Student: What is the target, and where does the binder sit?

Tutor: It is the UDP-2,3-diacylglucosamine diphosphatase LpxI from candidate phyla bacteria, or possibly one domain of it. The site is mostly helical, with adjoining loops, and a 78-residue minibinder lays two helices across it.

Student: The target sequence is: MERRLAVMAGAGVLPGRAAAEAARQGWHVVALAFDAAAGLEAHAERVVPCSLTDLQGVVRALGDAKVSSVIFVGKLWKKEVFSRVGATDDLGRHIARAGLSDEALTAMVLATLDGIGIEVLDPRPFLDPWMAGGGTVTPRAPTPAEWSEIQAGFALARHLAAHGIGQSVVRSRGVTLAVEAAEGTDETIRRGTSLGGPGAVVIKAVAEGHDFRFDIPTIGPATLEAMAAGGATALAVEKGKVLIVDREATVRIAEGAGITIVSSDLASGDGRG

The starting binder, our first incumbent, is: SKERMKRKLKRARKYIKEYRKVLEEFKEDVAEQEKEANATNSKAGKAKVKRDKKIISMLDKFLDEFERVVSEREEEVA

Folding the sequences together gives this model.
Amino acid sequence: MERRLAVMAGAGVLPGRAAAEAARQGWHVVALAFDAAAGLEAHAERVVPCSLTDLQGVVRALGDAKVSSVIFVGKLWKKEVFSRVGATDDLGRHIARAGLSDEALTAMVLATLDGIGIEVLDPRPFLDPWMAGGGTVTPRAPTPAEWSEIQAGFALARHLAAHGIGQSVVRSRGVTLAVEAAEGTDETIRRGTSLGGPGAVVIKAVAEGHDFRFDIPTIGPATLEAMAAGGATALAVEKGKVLIVDREATVRIAEGAGITIVSSDLASGDGRG
Amino acid sequence: SKERMKRKLKRARKYIKEYRKVLEEFKEDVAEQEKEANATNSKAGKAKVKRDKKIISMLDKFLDEFERVVSEREEEVA
Repeated sequence: MERRLAVMAGAGVLPGRAAAEAARQGWHVVALAFDAAAGLEAHAERVVPCSLTDLQGVVRALGDAKVSSVIFVGKLWKKEVFSRVGATDDLGRHIARAGLSDEALTAMVLATLDGIGIEVLDPRPFLDPWMAGGGTVTPRAPTPAEWSEIQAGFALARHLAAHGIGQSVVRSRGVTLAVEAAEGTDETIRRGTSLGGPGAVVIKAVAEGHDFRFDIPTIGPATLEAMAAGGATALAVEKGKVLIVDREATVRIAEGAGITIVSSDLASGDGRG
Repeated sequence: SKERMKRKLKRARKYIKEYRKVLEEFKEDVAEQEKEANATNSKAGKAKVKRDKKIISMLDKFLDEFERVVSEREEEVA
């Protein structure tokens, strides 16, 4: 059977980019479009309009697509929705209690995929040009002092991520200034730089068992704007685990503010120095 | 493999059967709620029943289509 991939497409530019990369890799792409996404038509043999409020249509599209695999890409596929969806055996009870929430609808789609033998893939191989691929992203590399904070920050950030608390840590001069919880990376940066003043370092890590099929951590222009406003000087992310949204704008902002961005495997998990 | 797919399809049949059973229980609950809403002339109760009937219709259609696709796949691996 030929390599056939469904792109379960939310909003934004990423679904079209993933479709293009899958096509370049030799996949026959069918896009199930749940929202507006640029660039799908150019790289999919078919684009099928879909809605979670028409599950019959979604199931029909999946059945007709004859795909072996799917990826979820774009705005609509929130991590929180997938993490709340339990085993398919519990779906009926959830619906009876809560009605047709986004969580229930998503669970029904996942049950269908499982039941007809369609594998949900990690989308990162189809987004690789936009993943933080290693090394220094910016012209300037971190200073030795910045590296010291980065190393300490990765250990802490991975620990917090492993407990589902958050992914981001702000540090300066040996002190942890802020750790992310529910507020997101950008607000964590604002709070931490407010406490520590200029020179802070920001570290974003990902839990070892993180399920990238349903959530890819990101940084982008807003991240760097928050850093610039607070005088932060370095951003470290885990190699291959963080997406750089709007890479050109992100790097331009970093350069303009003297911020170094590094993609590192220091948080690999063996703790080697 | 054909054997892995056959196992998944059997599991899918089990899911469909279980969901239909839950759906029938939900239909019975909504029918009772409709009787109560009509007896009390409750605007809120009638609106809830209308919404719940839409959910039932969506679930019926979903299960019918899911079963149709499962049947198609069963024929393909037979």

Tutor: Every structure and binding change here is computed by a prediction model, not measured.

Student: With p.Tyr19Phe and p.Glu65Phe in the binder, is binding tightened or loosened?

Tutor: Greatly loosened, the prediction says. Binder Tyr19, in helix 1, rests against target Leu91, while Glu65, in helix 2, lies along target Gln56 and Val59 and forms a salt bridge with Arg60. The variant cannot be placed reliably. Losing the charge pair may matter, but so may losing the tyrosine hydroxyl.

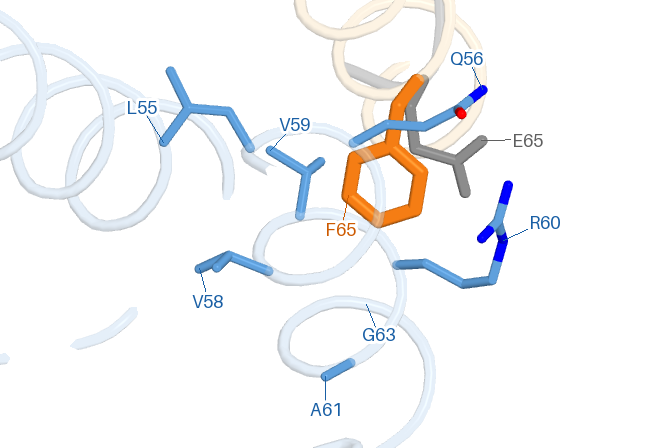
Here p.Glu65Phe is overlaid on the earlier pose, with the old side chain gray, the new one orange, and target residues, including Gln56, Val59 and Arg60, blue. Throughout, dashed lines are the polar contacts of just the one model drawn; the description keeps to bonds found in a majority of the models.

Student: Does the variant with p.Ala12Leu and p.Glu65Gln retain less affinity than the incumbent?

Tutor: Yes, it is predicted to retain far less. Binder Ala12, in helix 1, sits against target Gly115, where leucine may not fit, and glutamine lacks the charge to pair with target Arg60. No dependable complex emerges, and either substitution could be responsible.

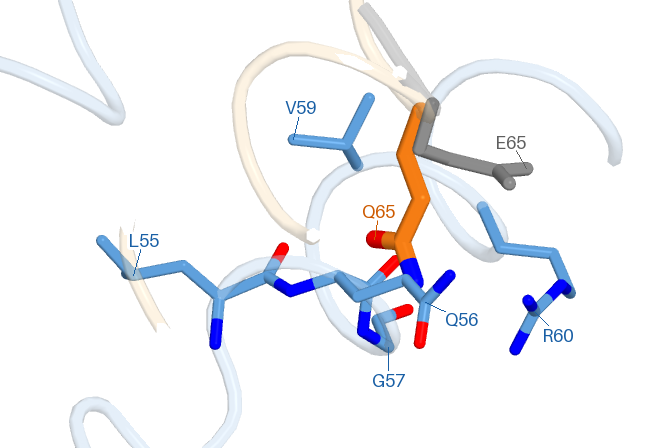
Overlaid on the earlier pose, p.Glu65Gln appears beside target Gln56, Val59 and Arg60.

Student: Tell me whether p.Phe62Asp raises, lowers or preserves binding.

Tutor: It lowers predicted binding sharply. Binder Phe62, in helix 2, nestles against target Leu55, Val59 and Met108, whereas the aspartate variant has no clear binding mode. A short, charged side chain probably cannot cover that hydrophobic patch, and it is costly to pull away from water.

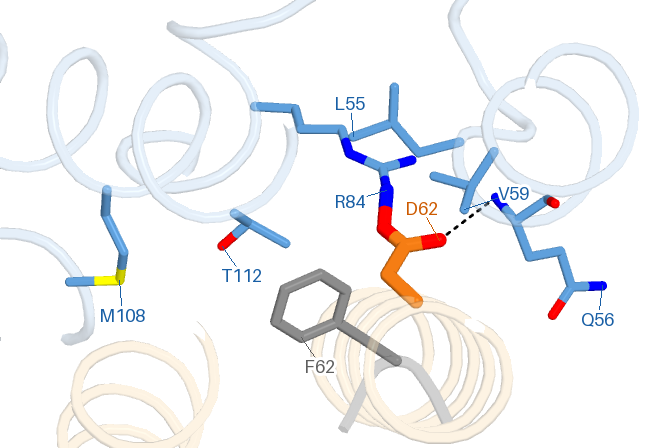
The substitution p.Phe62Asp is shown with target Leu55, Val59 and Met108.

Student: Might the variant with p.Ile55Leu and p.Phe66Ser be expected to bind more poorly?

Tutor: Yes, much poorer binding is expected. On binder helix 2, Ile55 meets target Leu100 and Phe66 meets target Thr112; the variant's placement is too uncertain to give contacts. Trading a ring for a small hydroxyl is the bigger chemical change, but the effects are not separated.

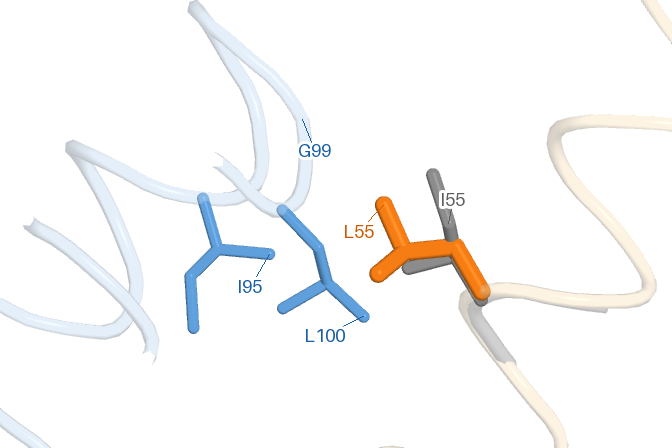
On the earlier pose, p.Ile55Leu is drawn with target Ile95, Gly99 and Leu100.

Student: Is the variant with p.Lys8Arg and p.Val22Ala predicted to improve on the incumbent?

Tutor: Yes, it is a predicted improvement, and both helix 1 substitutions carry forward. Binder Lys8 pairs with target Asp114, whereas Arg8 lies against target Gly117. Binder Val22 has no lasting contact, while Ala22 grazes target Gly92. Arginine's broad, flat tip may suit that loop, though neither substitution can take the credit alone.

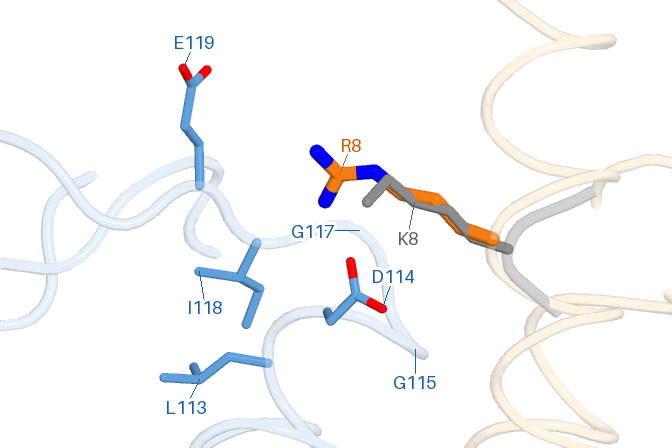
The substitution p.Lys8Arg appears with target Asp114, Gly117 and Glu119.

Student: With p.Ala12Gly added, is binding tightened or loosened?

Tutor: Tightened, by the look of the prediction, so this becomes the incumbent. Binder Ala12 presses on target Gly115, which Gly12 only brushes. Binder Tyr15 and Phe66 now reach Gly115, and Arg73 gains a hydrogen bond to the backbone of target Ile116, although binder Met5 leaves Ile116. Glycine usually costs helix stability, but removing the methyl group plausibly lets its neighbours settle closer.

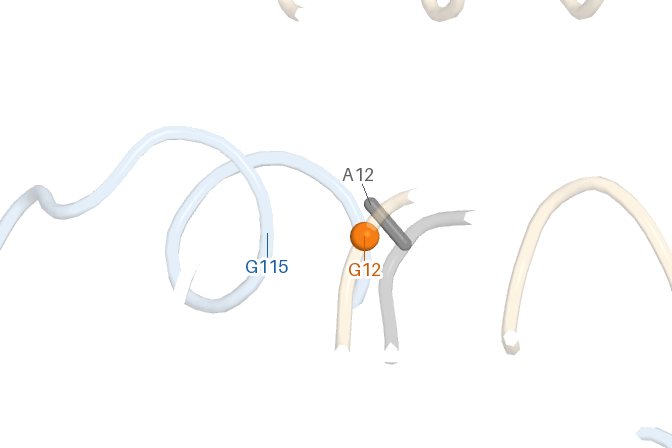
The substitution p.Ala12Gly is shown opposite target Gly115.

Student: Does the p.Arg73Ile variant retain less affinity than the incumbent?

Tutor: No, predicted affinity is about the same, and the incumbent stays. Binder Arg73, in helix 2, hydrogen-bonds to the backbone of target Gly63 and Ile116, but sits near the target's positive Lys66. Isoleucine simply leans on Ile116. Nonpolar contact and relief from repulsion may offset the lost bonds.

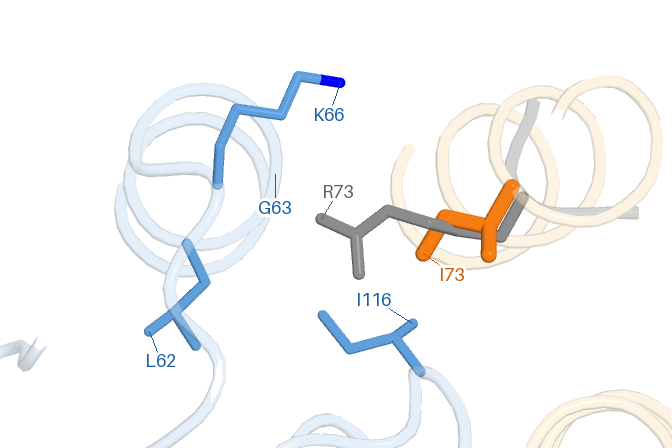
Target Gly63, Lys66 and Ile116 accompany p.Arg73Ile.

Student: Does p.Phe66Met raise, lower or preserve binding?

Tutor: It lowers modelled binding. Binder Phe66 now spans target Ala111, Thr112, Gly115 and Ile116, and methionine keeps only Thr112 and Ile116. Binder Arg8 also loses backbone hydrogen bonds and a salt bridge to target Glu119 that it has in the incumbent. A flexible chain seems to cover this surface less well than a flat ring, despite new contacts with target Asp90 elsewhere.

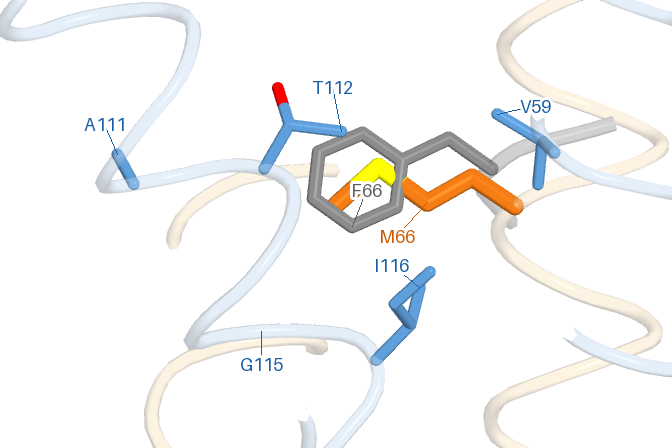
The substitution p.Phe66Met is drawn with target Ala111, Thr112, Gly115 and Ile116.

Student: Might the variant with p.Glu65Gln and p.Arg73Ser bind more poorly?

Tutor: Yes, poorer binding is expected. Binder Gln65 still lies along target Gln56, Val59 and Arg60, but without the salt bridge. Ser73 gives up arginine's backbone bonds and makes no stable contact, and binder Ile55 parts from target Ile95. Either substitution could contribute.

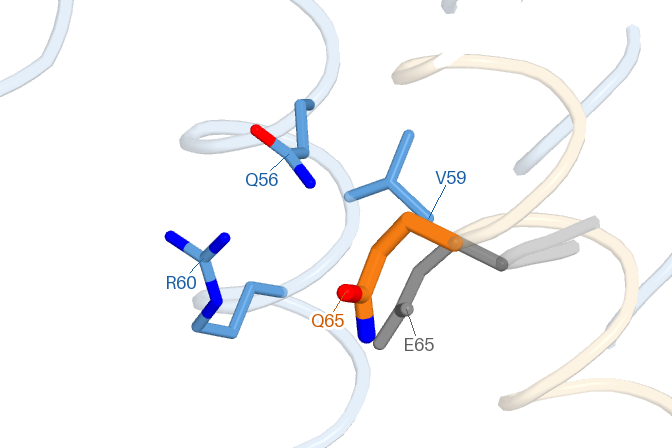
Target Gln56, Val59 and Arg60 are shown around p.Glu65Gln.

Student: Is p.Leu9Thr predicted to be an improvement on the incumbent?

Tutor: No, it is predicted to be roughly equal, so leucine stays. Binder Leu9, in helix 1, skims target Gly115 and Ile116; threonine skims only Gly115, which binder Tyr15 no longer meets. Position 9 seems too peripheral for this change to matter much.

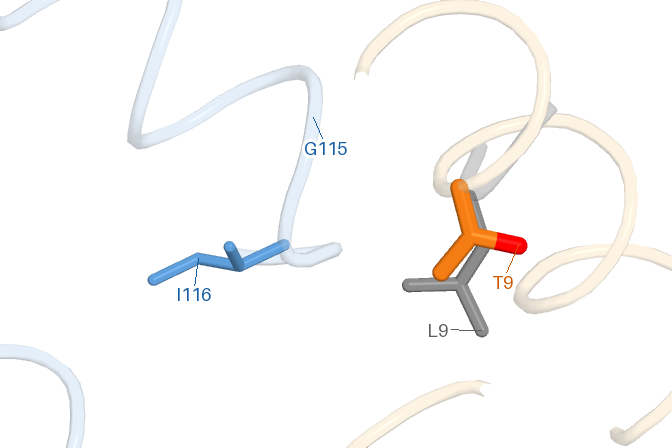
The substitution p.Leu9Thr appears with target Gly115 and Ile116.

Student: With p.Glu72Gln, is binding tightened or loosened?

Tutor: Seemingly neither, in the prediction, so it is not kept. Both side chains, on binder helix 2, only graze target Lys66. Opposite charges in such marginal contact probably contribute little.

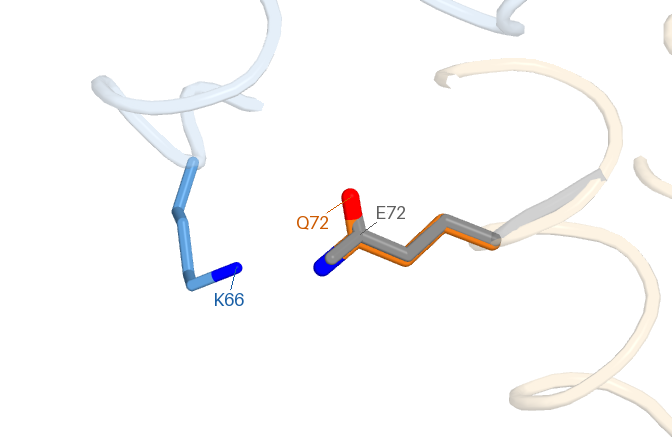
The substitution p.Glu72Gln is shown beside target Lys66.

Student: Does the variant with p.Phe26Leu and p.Phe66Gln retain less affinity than the incumbent?

Tutor: Yes, far less, as computed. Binder Phe26, in helix 1, covers target Gly92 and Ile95, whereas leucine meets Ala96 instead. Binder Gln66 keeps only target Thr112 from the ring's broad footprint, and binder Glu18 and Tyr19 lose their hold on target Thr88. A polar amide probably suits the position 66 surface badly, but both rings go together here.

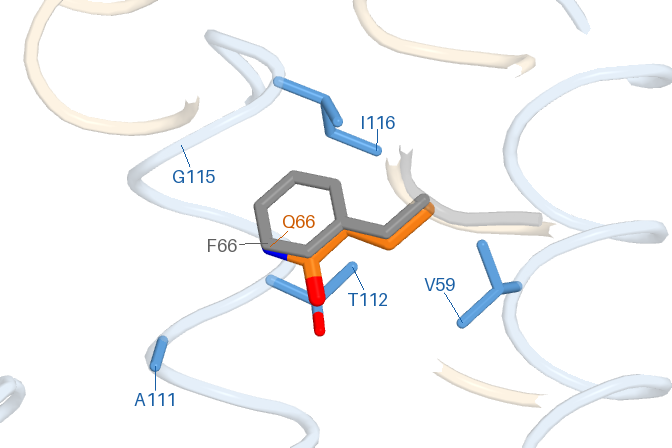
Target Ala111, Thr112, Gly115 and Ile116 frame p.Phe66Gln.

Student: Tell me whether p.Gly12Asn with p.Phe26Met raises, lowers or preserves binding.

Tutor: The pair lowers predicted binding greatly. In the incumbent, Gly12 brushes target Gly115 and Phe26 rests on target Gly92 and Ile95; the variant yields no trustworthy arrangement. Asparagine may crowd Gly115, though losing the ring could also hurt.

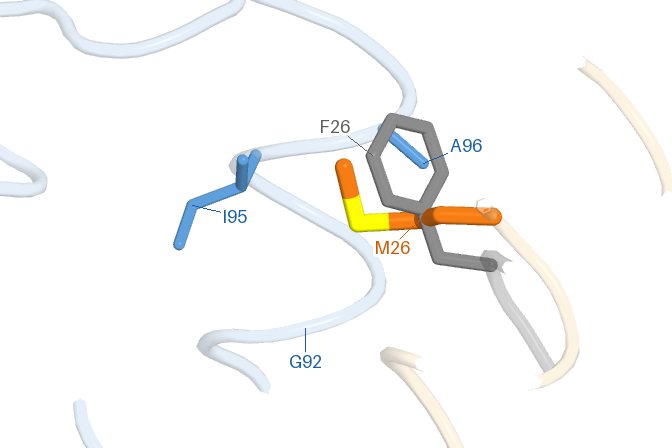
The substitution p.Phe26Met is drawn with target Gly92, Ile95 and Ala96.

Student: Might the p.Gly12His variant be expected to bind more poorly?

Tutor: Yes, far poorer binding is expected. Glycine fits beside target Gly115, but with histidine the binder finds no convincing placement. This isolates position 12 and suggests a lack of room, consistent with glycine beating alanine and with the poor variants containing leucine or asparagine there.

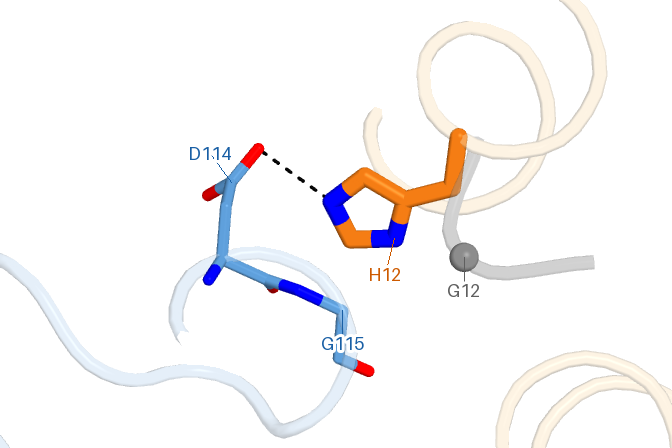
Target Asp114 and Gly115 appear next to p.Gly12His.

Student: Is the variant with p.Glu65Gln and p.Glu72Tyr predicted to improve on the incumbent?

Tutor: No, it is a predicted step backward. Binder Gln65 keeps its neighbours but loses the salt bridge to target Arg60, while Tyr72, like glutamate, hardly reaches target Lys66. Binder helix 1 also trades contacts at target Thr88 for others at Leu91, Gly92 and Ile95. Every variant replacing Glu65 fares worse, which points to its charge, but it is never replaced alone.

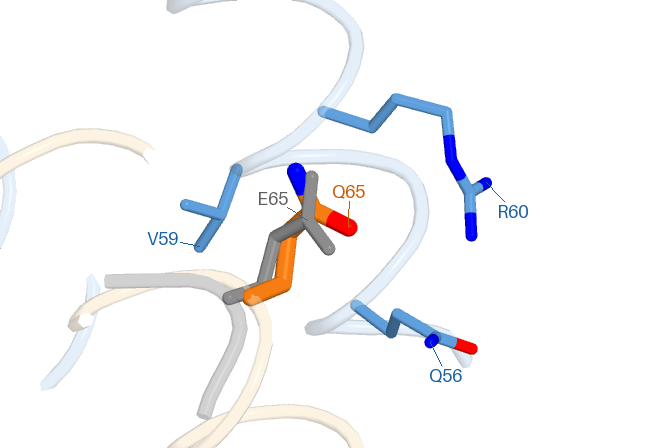
The substitution p.Glu65Gln is seen against target Gln56, Val59 and Arg60.

Student: Which design is best overall?

Tutor: The one carrying p.Lys8Arg, p.Ala12Gly and p.Val22Ala, which has a confidently modelled interface and is predicted to bind far better than the start. Its sequence is: SKERMKRRLKRGRKYIKEYRKALEEFKEDVAEQEKEANATNSKAGKAKVKRDKKIISMLDKFLDEFERVVSEREEEVA

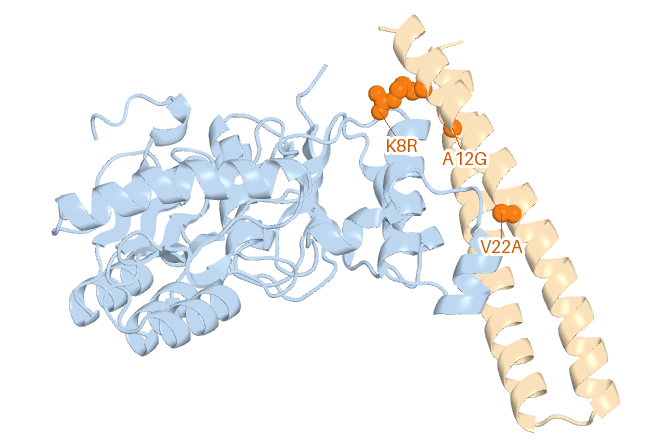
The whole final complex shows the target in pale blue and the binder in pale orange, with side chains that differ from the start as orange spheres.

Student: What does this target want from a binder?

Tutor: On binder helix 2, the predictions favor aromatic rings: Phe62 on the target's Leu55, Val59 and Met108 patch, and Phe66 across Ala111, Thr112, Gly115 and Ile116. On binder helix 1, they favor glycine at position 12, facing target Gly115.

With less certainty, since these change only alongside other substitutions, they favor binder Glu65 opposite target Arg60, Arg8 near the target's acidic Asp114 and Glu119, and Phe26 over target Gly92 and Ile95. Binder positions 9, 72 and 73 tolerate the single substitutions tried. The predictions argue against bulk at 12, an acid at 62, giving up the ring at 66 and, probably, removing the negative charge at 65.